# Side-chain changes in an antibody Fv directed at a UTRA domain

The target was a UTRA domain-containing protein from Caldibacillus.

Target sequence: LYLGIHYGFSLVVVQEYLEQDLGLKISFAKKEFFVDETTAEDRMFLDLQDDKHIVVVKNYVYLDNANLFQYTESRHRLDKFRFVDFARRGH

Starting Fv, with heavy (H:) and light (L:) chains each numbered sequentially: VH: QVHLEESGGGLVKPGGSLRLSCVASGFTSRFGAQSWIRQAPGKGLEWLSYIFVRIDYESNADSMKGRFTISRDNARSSLYLQVHSLRVEDTAVYYCARQGNIHNPFNLELDHWGQGTLVTVSS VL: QSALTQPPSASGTPGQRVTISCSGSSSNIGGRGVHWYQQLPGTAPKLLIYSNSNRPSGVPDRFSGSRSGTSASLAISGLRSEDEADYYCAALDVGTNRGVFGTGTKVTVL

Nothing was measured in the laboratory: all structures were predicted, and each effect was judged from the computed quality of the interface.

## Step 1. H:Phe52 and H:Ile102

The first step put isoleucine in place of H:Phe52, which lay in CDR-H2 against the target's Leu3, and valine in place of H:Ile102, a CDR-H3 residue with no lasting target contact. The modelled interface improved, and this became the working design.

H:Ile52 only grazed target Leu1 and Leu3, H:Val102 stayed clear of the target, and some neighbouring CDR-H2 packing was lost. The contacts did not explain the gain.

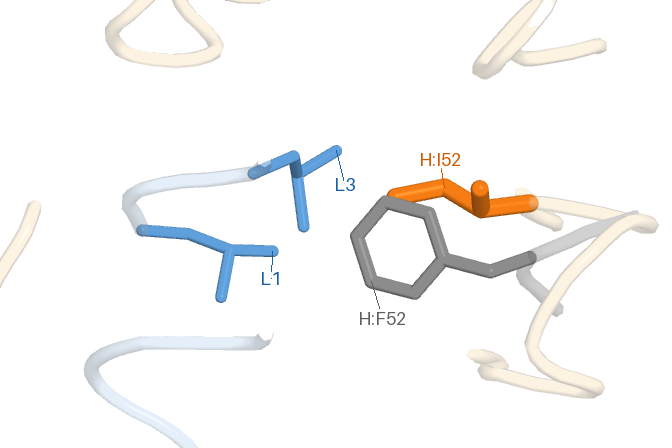
Isoleucine in place of H:Phe52 beside Leu1 and Leu3, with the old side chain gray, the new one orange and target residues blue. In every panel, a dashed line is a polar contact in that particular model; the text follows the consensus of the predictions, so the two can differ.

## Step 2. H:Asn104 and L:Arg32

Valine was introduced in place of both H:Asn104 and L:Arg32. The asparagine had rested on target Tyr2 and hydrogen-bonded to the Leu3 backbone, while the arginine, in CDR-L1, had brushed Leu1, Leu18 and Phe69. The calculation disfavored the pair, which was dropped.

The Fv could no longer be placed reliably. Losing the asparagine's bond or the arginine's reach may have mattered, but the effects could not be separated.

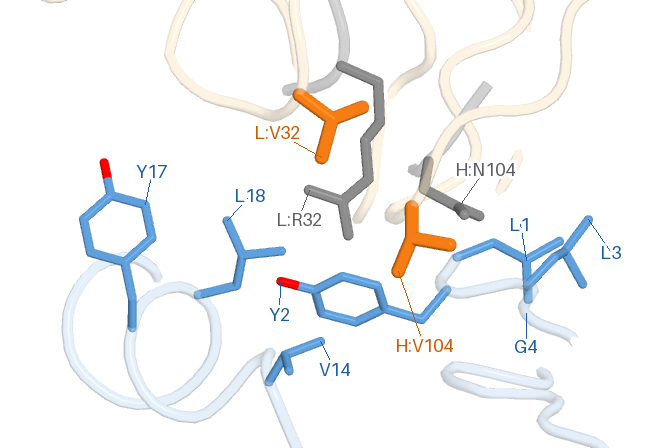
Valine in place of H:Asn104 and L:Arg32, near target Leu1, Tyr2, Leu3 and Leu18.

## Step 3. L:Asn97

Aspartate was tried in place of L:Asn97, a CDR-L3 residue hydrogen-bonded to the backbone of target Leu68. The variant scored below the working design and was discarded.

Its binding position was uncertain. Asparagine can donate a hydrogen bond and charged aspartate cannot, so the change plausibly removed the link to Leu68 while adding a charge that was costly to bury.

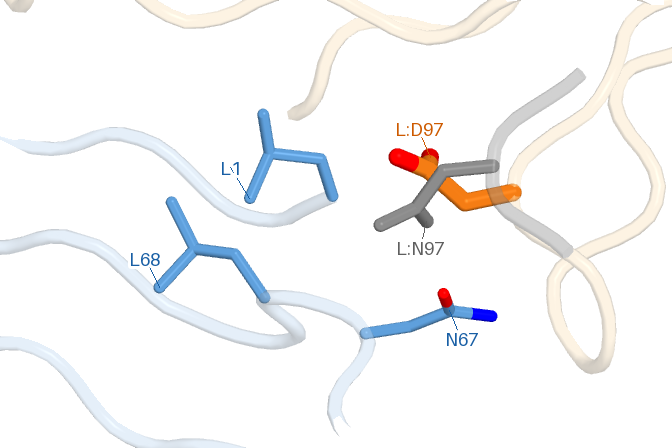
Aspartate in place of L:Asn97, with target Leu1, Asn67 and Leu68.

## Step 4. L:Leu92

This step placed tyrosine in CDR-L3, in place of L:Leu92, which only skimmed target Leu1. The ranking was essentially unchanged, and leucine stayed.

The tyrosine met Leu1 just as lightly, and H:Phe106 lost its contact with Leu3. The larger ring apparently added nothing useful.

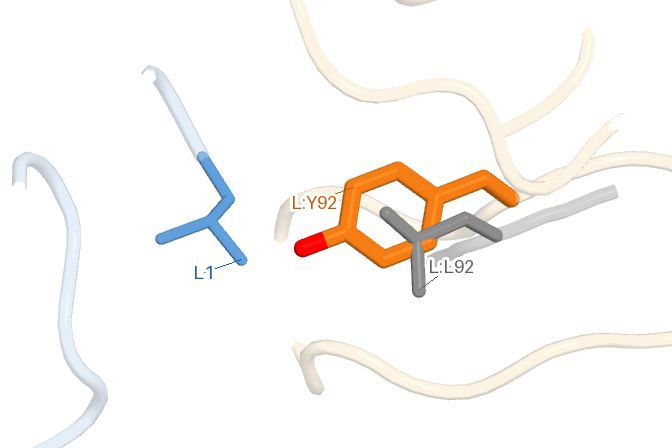
Tyrosine in place of L:Leu92, beside target Leu1.

## Step 5. H:Arg54 and L:Gly95

The changes were tryptophan in place of H:Arg54 and serine in place of L:Gly95. The arginine had lain against target Ile5 and formed a salt bridge with Glu73, despite the nearby positive charge of Arg75. The glycine backbone had hydrogen-bonded to Asn65 and Asn67. The modelled interface deteriorated sharply, and neither change was kept.

No dependable complex emerged. Tryptophan is bulky and cannot form the salt bridge, making it a plausible cause, although the serine could not be excluded.

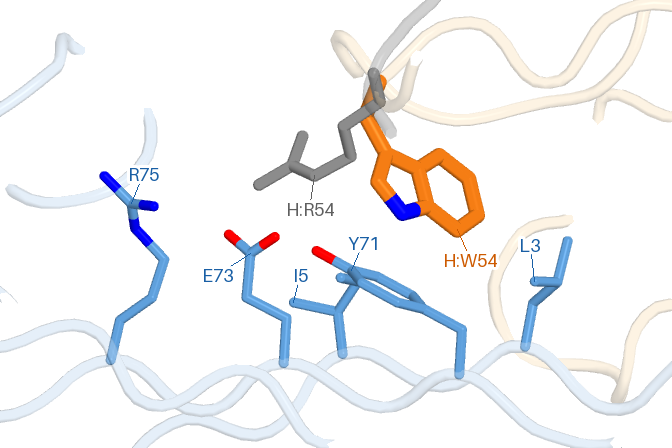
Tryptophan in place of H:Arg54, near target Ile5, Glu73 and Arg75.

## Step 6. L:Arg32

Tyrosine was introduced in place of L:Arg32, whose contacts with target Leu1, Leu18 and Phe69 were marginal. It outperformed the working design in silico and was carried forward.

L:Tyr32 nestled against Leu1 and Leu18 and hydrogen-bonded to the Leu1 backbone, while L:Val94 gained contact with Leu24. A ring bearing a hydroxyl probably suited this mixture of greasy side chains and exposed backbone better than a flexible cation did.

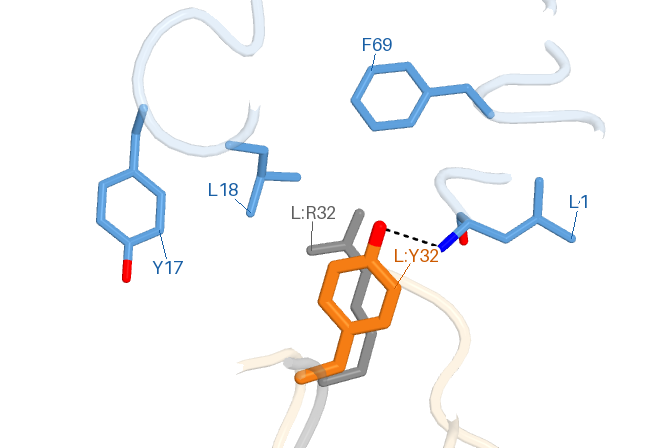
Tyrosine in place of L:Arg32, with target Leu1, Tyr17, Leu18 and Phe69.

## Step 7. H:Ile52 and L:Tyr32

Two starting residues were restored: phenylalanine in place of H:Ile52, which lightly touched target Leu1 and Leu3, and arginine in place of L:Tyr32, which engaged Leu1 and Leu18. The combination ranked worse and was set aside.

The phenylalanine pressed against Leu1 and Leu3, but the arginine kept neither the backbone hydrogen bond nor the Leu18 contact. That loss agreed with step 6, although position 52 may also have contributed.

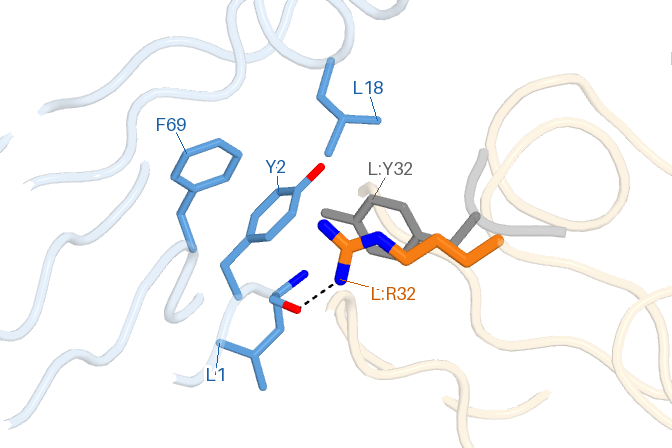
Arginine in place of L:Tyr32, with target Leu1, Tyr2, Leu18 and Phe69.

## Step 8. H:Asn104 and H:Pro105

CDR-H3 received proline in place of H:Asn104 and glutamine in place of H:Pro105. The asparagine had contacted target Tyr2 and the Leu3 backbone, whereas the old proline only grazed Leu1 and Tyr2. The calculation favored the pair, and both entered the working design.

H:Pro104 stayed against Tyr2 and bonded to Leu3 backbone to backbone. H:Gln105 hydrogen-bonded to Gln15, and H:Val102 now reached Leu3. Proline may have braced the loop along the target strand while glutamine added a polar link, but neither was tested alone.

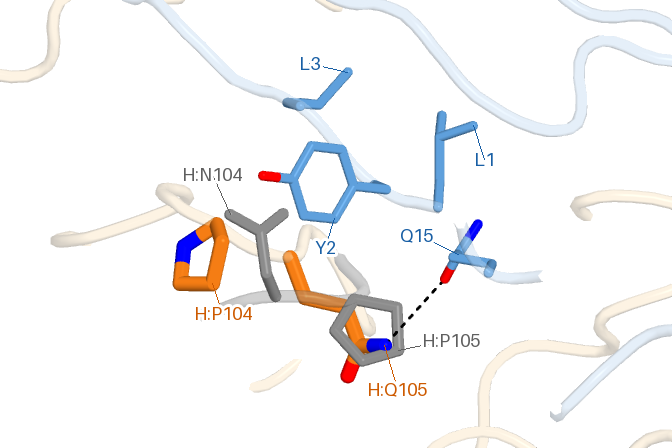
Proline in place of H:Asn104 and glutamine in place of H:Pro105, with target Leu1, Tyr2, Leu3 and Gln15.

## Step 9. H:Tyr57 and H:Phe106

Phenylalanine was put in place of H:Tyr57, which rested on target Leu68, and glycine in place of H:Phe106, which lay against Leu3 and shared a backbone hydrogen bond with Leu1. This variant underperformed in silico and was not retained.

H:Phe57 touched Leu1 as well as Leu68, but H:Gly106 disengaged. H:Asn107 and L:Asn97 picked up bonds to the Leu1 backbone, while H:Arg30 lost Ile5 and its salt bridge with Glu41. Removing a hydrophobic anchor at 106 seemed the likelier cause.

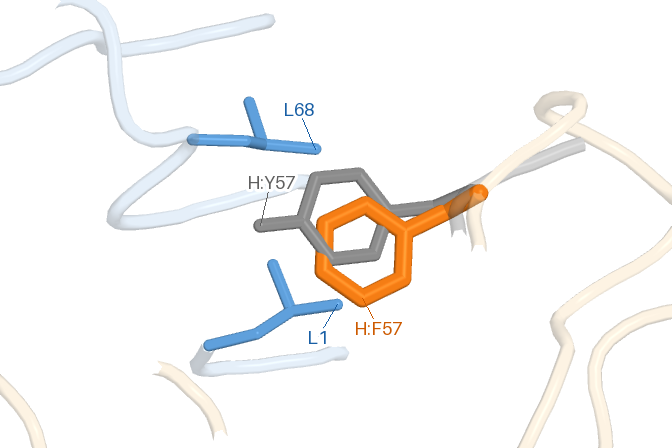
Phenylalanine in place of H:Tyr57, with target Leu1 and Leu68.

## Step 10. H:Asn107 and L:Gly95

The step combined threonine in place of H:Asn107, which had no persistent target contact, with arginine in place of L:Gly95, whose backbone bonded to target Asn65 and Asn67. The result scored above the working design and replaced it.

L:Arg95 preserved those bonds, lay along Leu24 and hydrogen-bonded to the Leu22 backbone. Its long aliphatic stem and polar tip suited both tasks. H:Thr107 remained out of contact, so the arginine offered the more direct explanation, though an effect on CDR-H3 shape was possible.

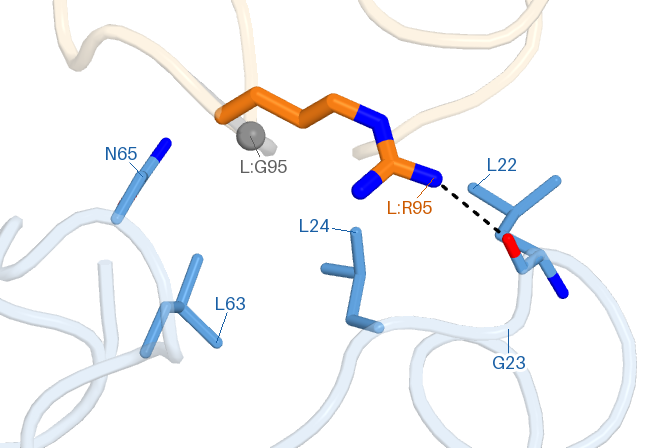
Arginine in place of L:Gly95, with target Leu22, Gly23, Leu24 and Asn65.

## Step 11. L:Gly31 and L:Val94

Valine was tried in place of L:Gly31, which skimmed target Tyr17, Leu18 and Leu22, together with leucine in place of L:Val94, which touched Leu24. The pair ranked far worse and was rejected.

Both added local contact: L:Val31 against Leu18 and Leu22, and L:Leu94 against Phe69 as well as Leu24. However, H:Val102 and H:His103 lost their hold on Leu3, and H:Arg30 no longer packed against Glu41. Extra light-chain bulk may have nudged the heavy chain out of position.

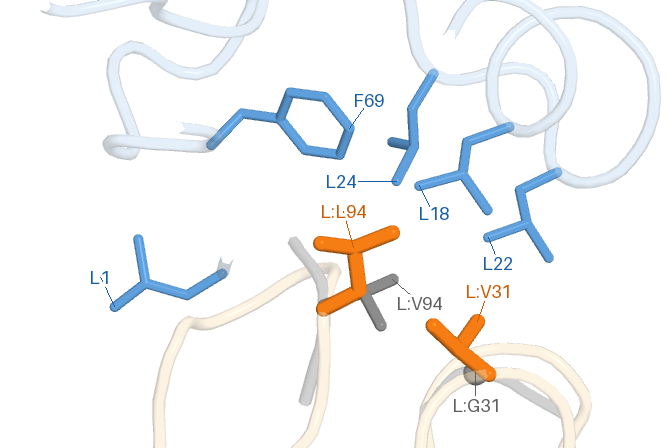
Leucine in place of L:Val94 and valine in place of L:Gly31, with target Leu18, Leu22, Leu24 and Phe69.

## Step 12. H:Arg30 and L:Leu92

Tyrosine was introduced in place of both H:Arg30 and L:Leu92. The CDR-H1 arginine had touched target Ile5 and formed a salt bridge with Glu41; the leucine had brushed Leu1. The modelled interface deteriorated, so the working design stood.

L:Tyr92 met Leu1 and bonded to its backbone, but H:Tyr30 scarcely reached Glu41. Neighbouring H:Phe31 exchanged Leu3, Gly4 and Tyr71 for Glu41. The lost charge pair and altered packing could explain the decline, though either change might have been responsible.

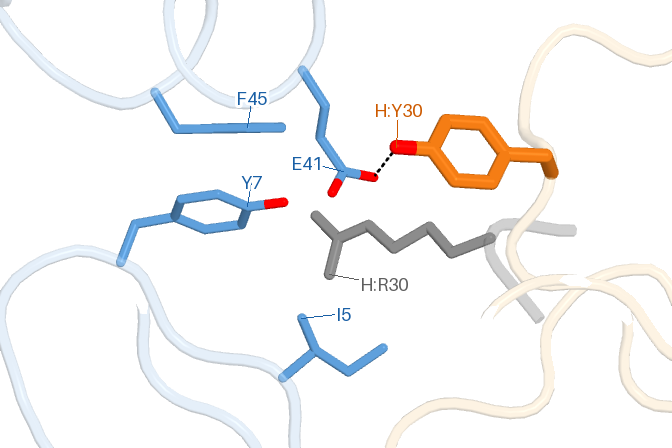
Tyrosine in place of H:Arg30, with target Ile5, Tyr7, Glu41 and Phe45.

## Step 13. H:Pro104 and L:Gly31

Next came glycine in place of H:Pro104, which contacted target Tyr2 and the Leu3 backbone, and leucine in place of L:Gly31, lying lightly against Tyr17, Leu18 and Leu22. The calculation disfavored them, and both were dropped.

H:Gly104 kept the backbone bond but lost Tyr2, while L:Leu31 settled against Tyr17 and Leu22. H:Val102 and H:His103 released Leu3, and H:Gln105 released Gln15. A looser CDR-H3 could account for this, as could crowding at L:31, since the same Leu3 contacts had vanished in step 11.

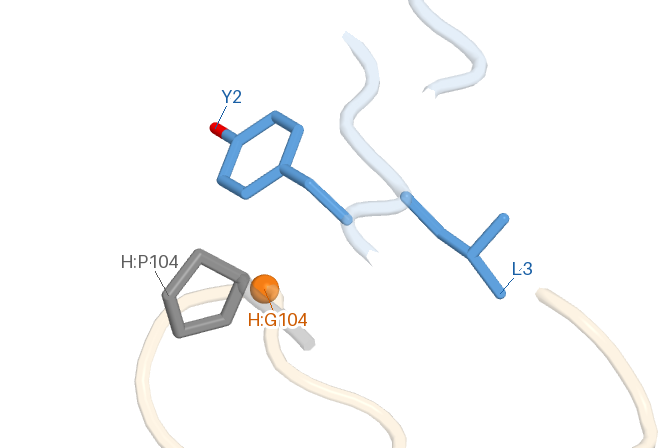
Glycine in place of H:Pro104, with target Tyr2 and Leu3.

## Step 14. L:Leu92

Tyrosine in place of L:Leu92, still only grazing target Leu1, was now tested alone on the current working design. It scored far below that design and was discarded.

The ring made firmer contact with Leu1, which did not explain the decline. The same change had been neutral in step 4, so its effect evidently depended on the residues adopted since. It may also have contributed to the outcome of step 12.

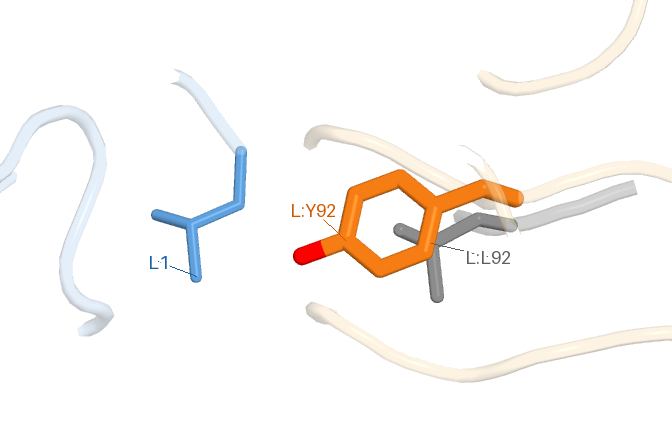
Tyrosine in place of L:Leu92, next to target Leu1.

## Step 15. H:Ile52 and H:Val102

The changes of step 1 were reversed, with phenylalanine in place of H:Ile52 and isoleucine in place of H:Val102. Both outgoing residues now lay against target Leu3. The variant underperformed by a wide margin in silico and was not kept.

H:Phe52 contacted Leu1 and Leu3, but H:Ile102 disengaged. Despite a new salt bridge from H:Arg54 to Glu41, H:His103 lost the Leu3 backbone, H:Phe31 lost Tyr71 and H:Arg30 lost Ile5. The smaller pair probably let the loops fit more closely around Leu3.

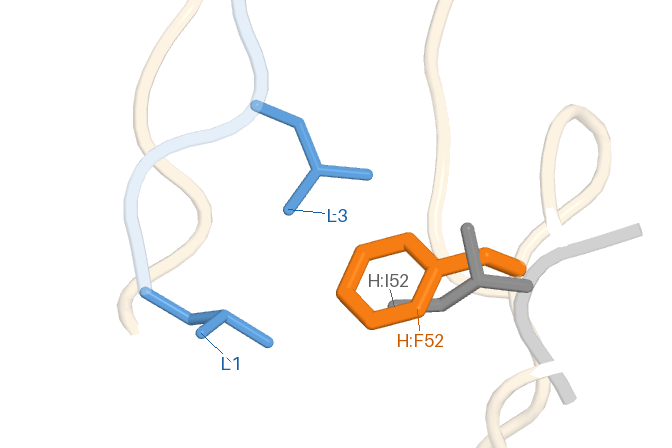
Phenylalanine in place of H:Ile52, with target Leu1 and Leu3.

## Step 16. L:Tyr32

Tryptophan was put in place of L:Tyr32, which lay against target Leu1 and Leu18 and bonded to the Leu1 backbone. It ranked worse, and tyrosine remained.

The indole reached additionally to Tyr2 and Gln15 but lacked the backbone hydrogen bond. The bonds from H:His103 to Leu3 and from H:Gln105 to Gln15 also disappeared. Broader coverage apparently could not make up for these polar links.

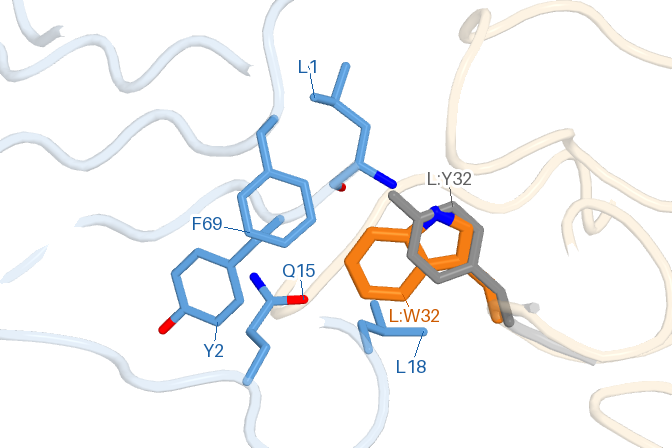
Tryptophan in place of L:Tyr32, with target Leu1, Tyr2, Gln15 and Leu18.

## Step 17. H:Ile52 and L:Arg95

Threonine in place of H:Ile52, which touched target Leu3, was paired with asparagine in place of L:Arg95, which engaged Leu22, Leu24, Asn65 and Asn67. The calculation strongly disfavored this pair, and it was abandoned.

L:Asn95 retained the backbone bonds to Asn65 and Asn67 but lost Leu22 and Leu24. H:Thr52 still touched Leu3, whereas H:Val102 and H:His103 no longer did. Shorter reach at 95 and added polarity beside Leu3 were both plausible causes.

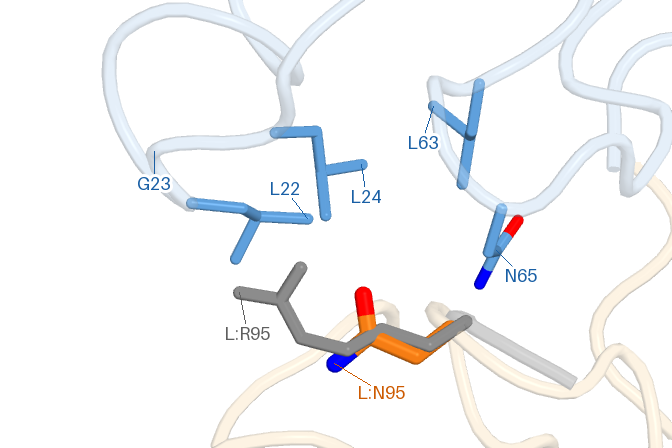
Asparagine in place of L:Arg95, with target Leu22, Gly23, Leu24 and Asn65.

## Step 18. H:Val53

Leucine was introduced in place of H:Val53, a CDR-H2 residue without sustained target contact. The modelled interface deteriorated, and valine was retained.

The leucine did not engage the target either, yet H:Phe106 lost its packing with Leu1 and Leu3, and H:Arg30 its packing with Glu41. The effect was presumably indirect, through the arrangement of the loops.

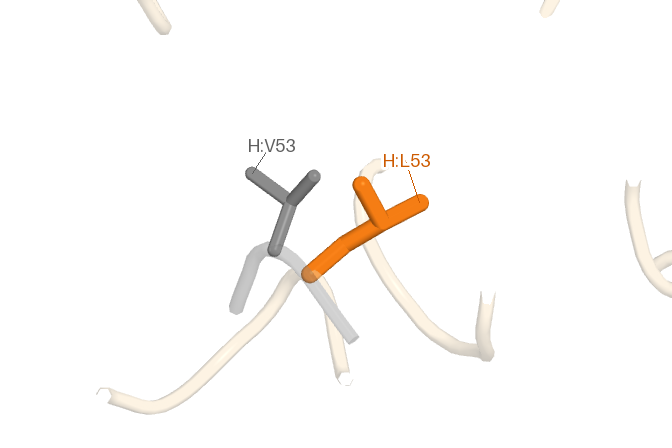
Leucine in place of H:Val53, with no target residue close enough to be drawn.

## The resulting design and what the target favored

The best design was the one reached in step 10. It ranked far better than the start and had a confidently predicted interface, carrying H:Ile52, H:Val102, H:Pro104, H:Gln105, H:Thr107, L:Tyr32 and L:Arg95.

Final sequence: VH: QVHLEESGGGLVKPGGSLRLSCVASGFTSRFGAQSWIRQAPGKGLEWLSYIIVRIDYESNADSMKGRFTISRDNARSSLYLQVHSLRVEDTAVYYCARQGNVHPQFTLELDHWGQGTLVTVSS VL: QSALTQPPSASGTPGQRVTISCSGSSSNIGGYGVHWYQQLPGTAPKLLIYSNSNRPSGVPDRFSGSRSGTSASLAISGLRSEDEADYYCAALDVRTNRGVFGTGTKVTVL

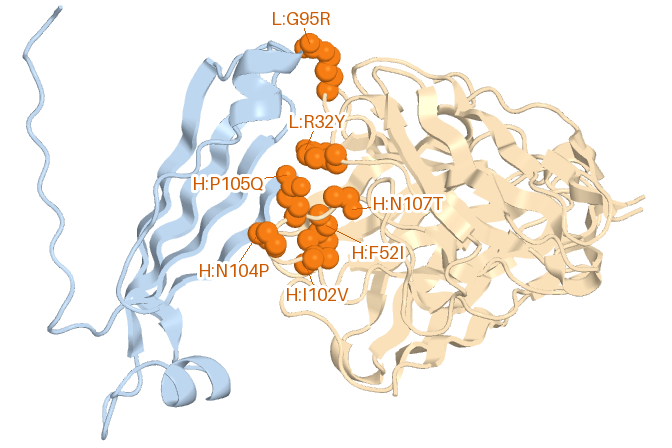
The whole final complex, with the target pale blue, the binder pale orange and side chains differing from the start as orange spheres.

The predictions favored an interface built along the target strand from Leu1 to Ile5. CDR-H3 bonded to its backbone through H:His103, H:Pro104 and H:Phe106, with H:Gln105 reaching Gln15. Around Leu3, the preferred combination was compact hydrophobic side chains at H:52 and H:102 alongside aromatic rings at H:31 and H:106. Arginines at H:30 and H:54 paired with Glu41 and Glu73, although neither was changed in isolation.

On the light chain, the calculations favored tyrosine at L:32, covering Leu1 and Leu18 while bonding to backbone, and a neutral amide at L:97 for the Leu68 backbone. The best design also had a long hydrogen-bond donor at L:95 that reached Leu22 and Leu24.

The predictions argued against aspartate at L:97, tryptophan at L:32, leucine at H:53 and, in the improved design, tyrosine at L:92. Variants enlarging L:31 or L:94 also fared poorly, though only in paired changes. Added bulk often gained local contact while the modelled hold on Leu3 loosened, so preserving that hold appeared more valuable than covering more surface.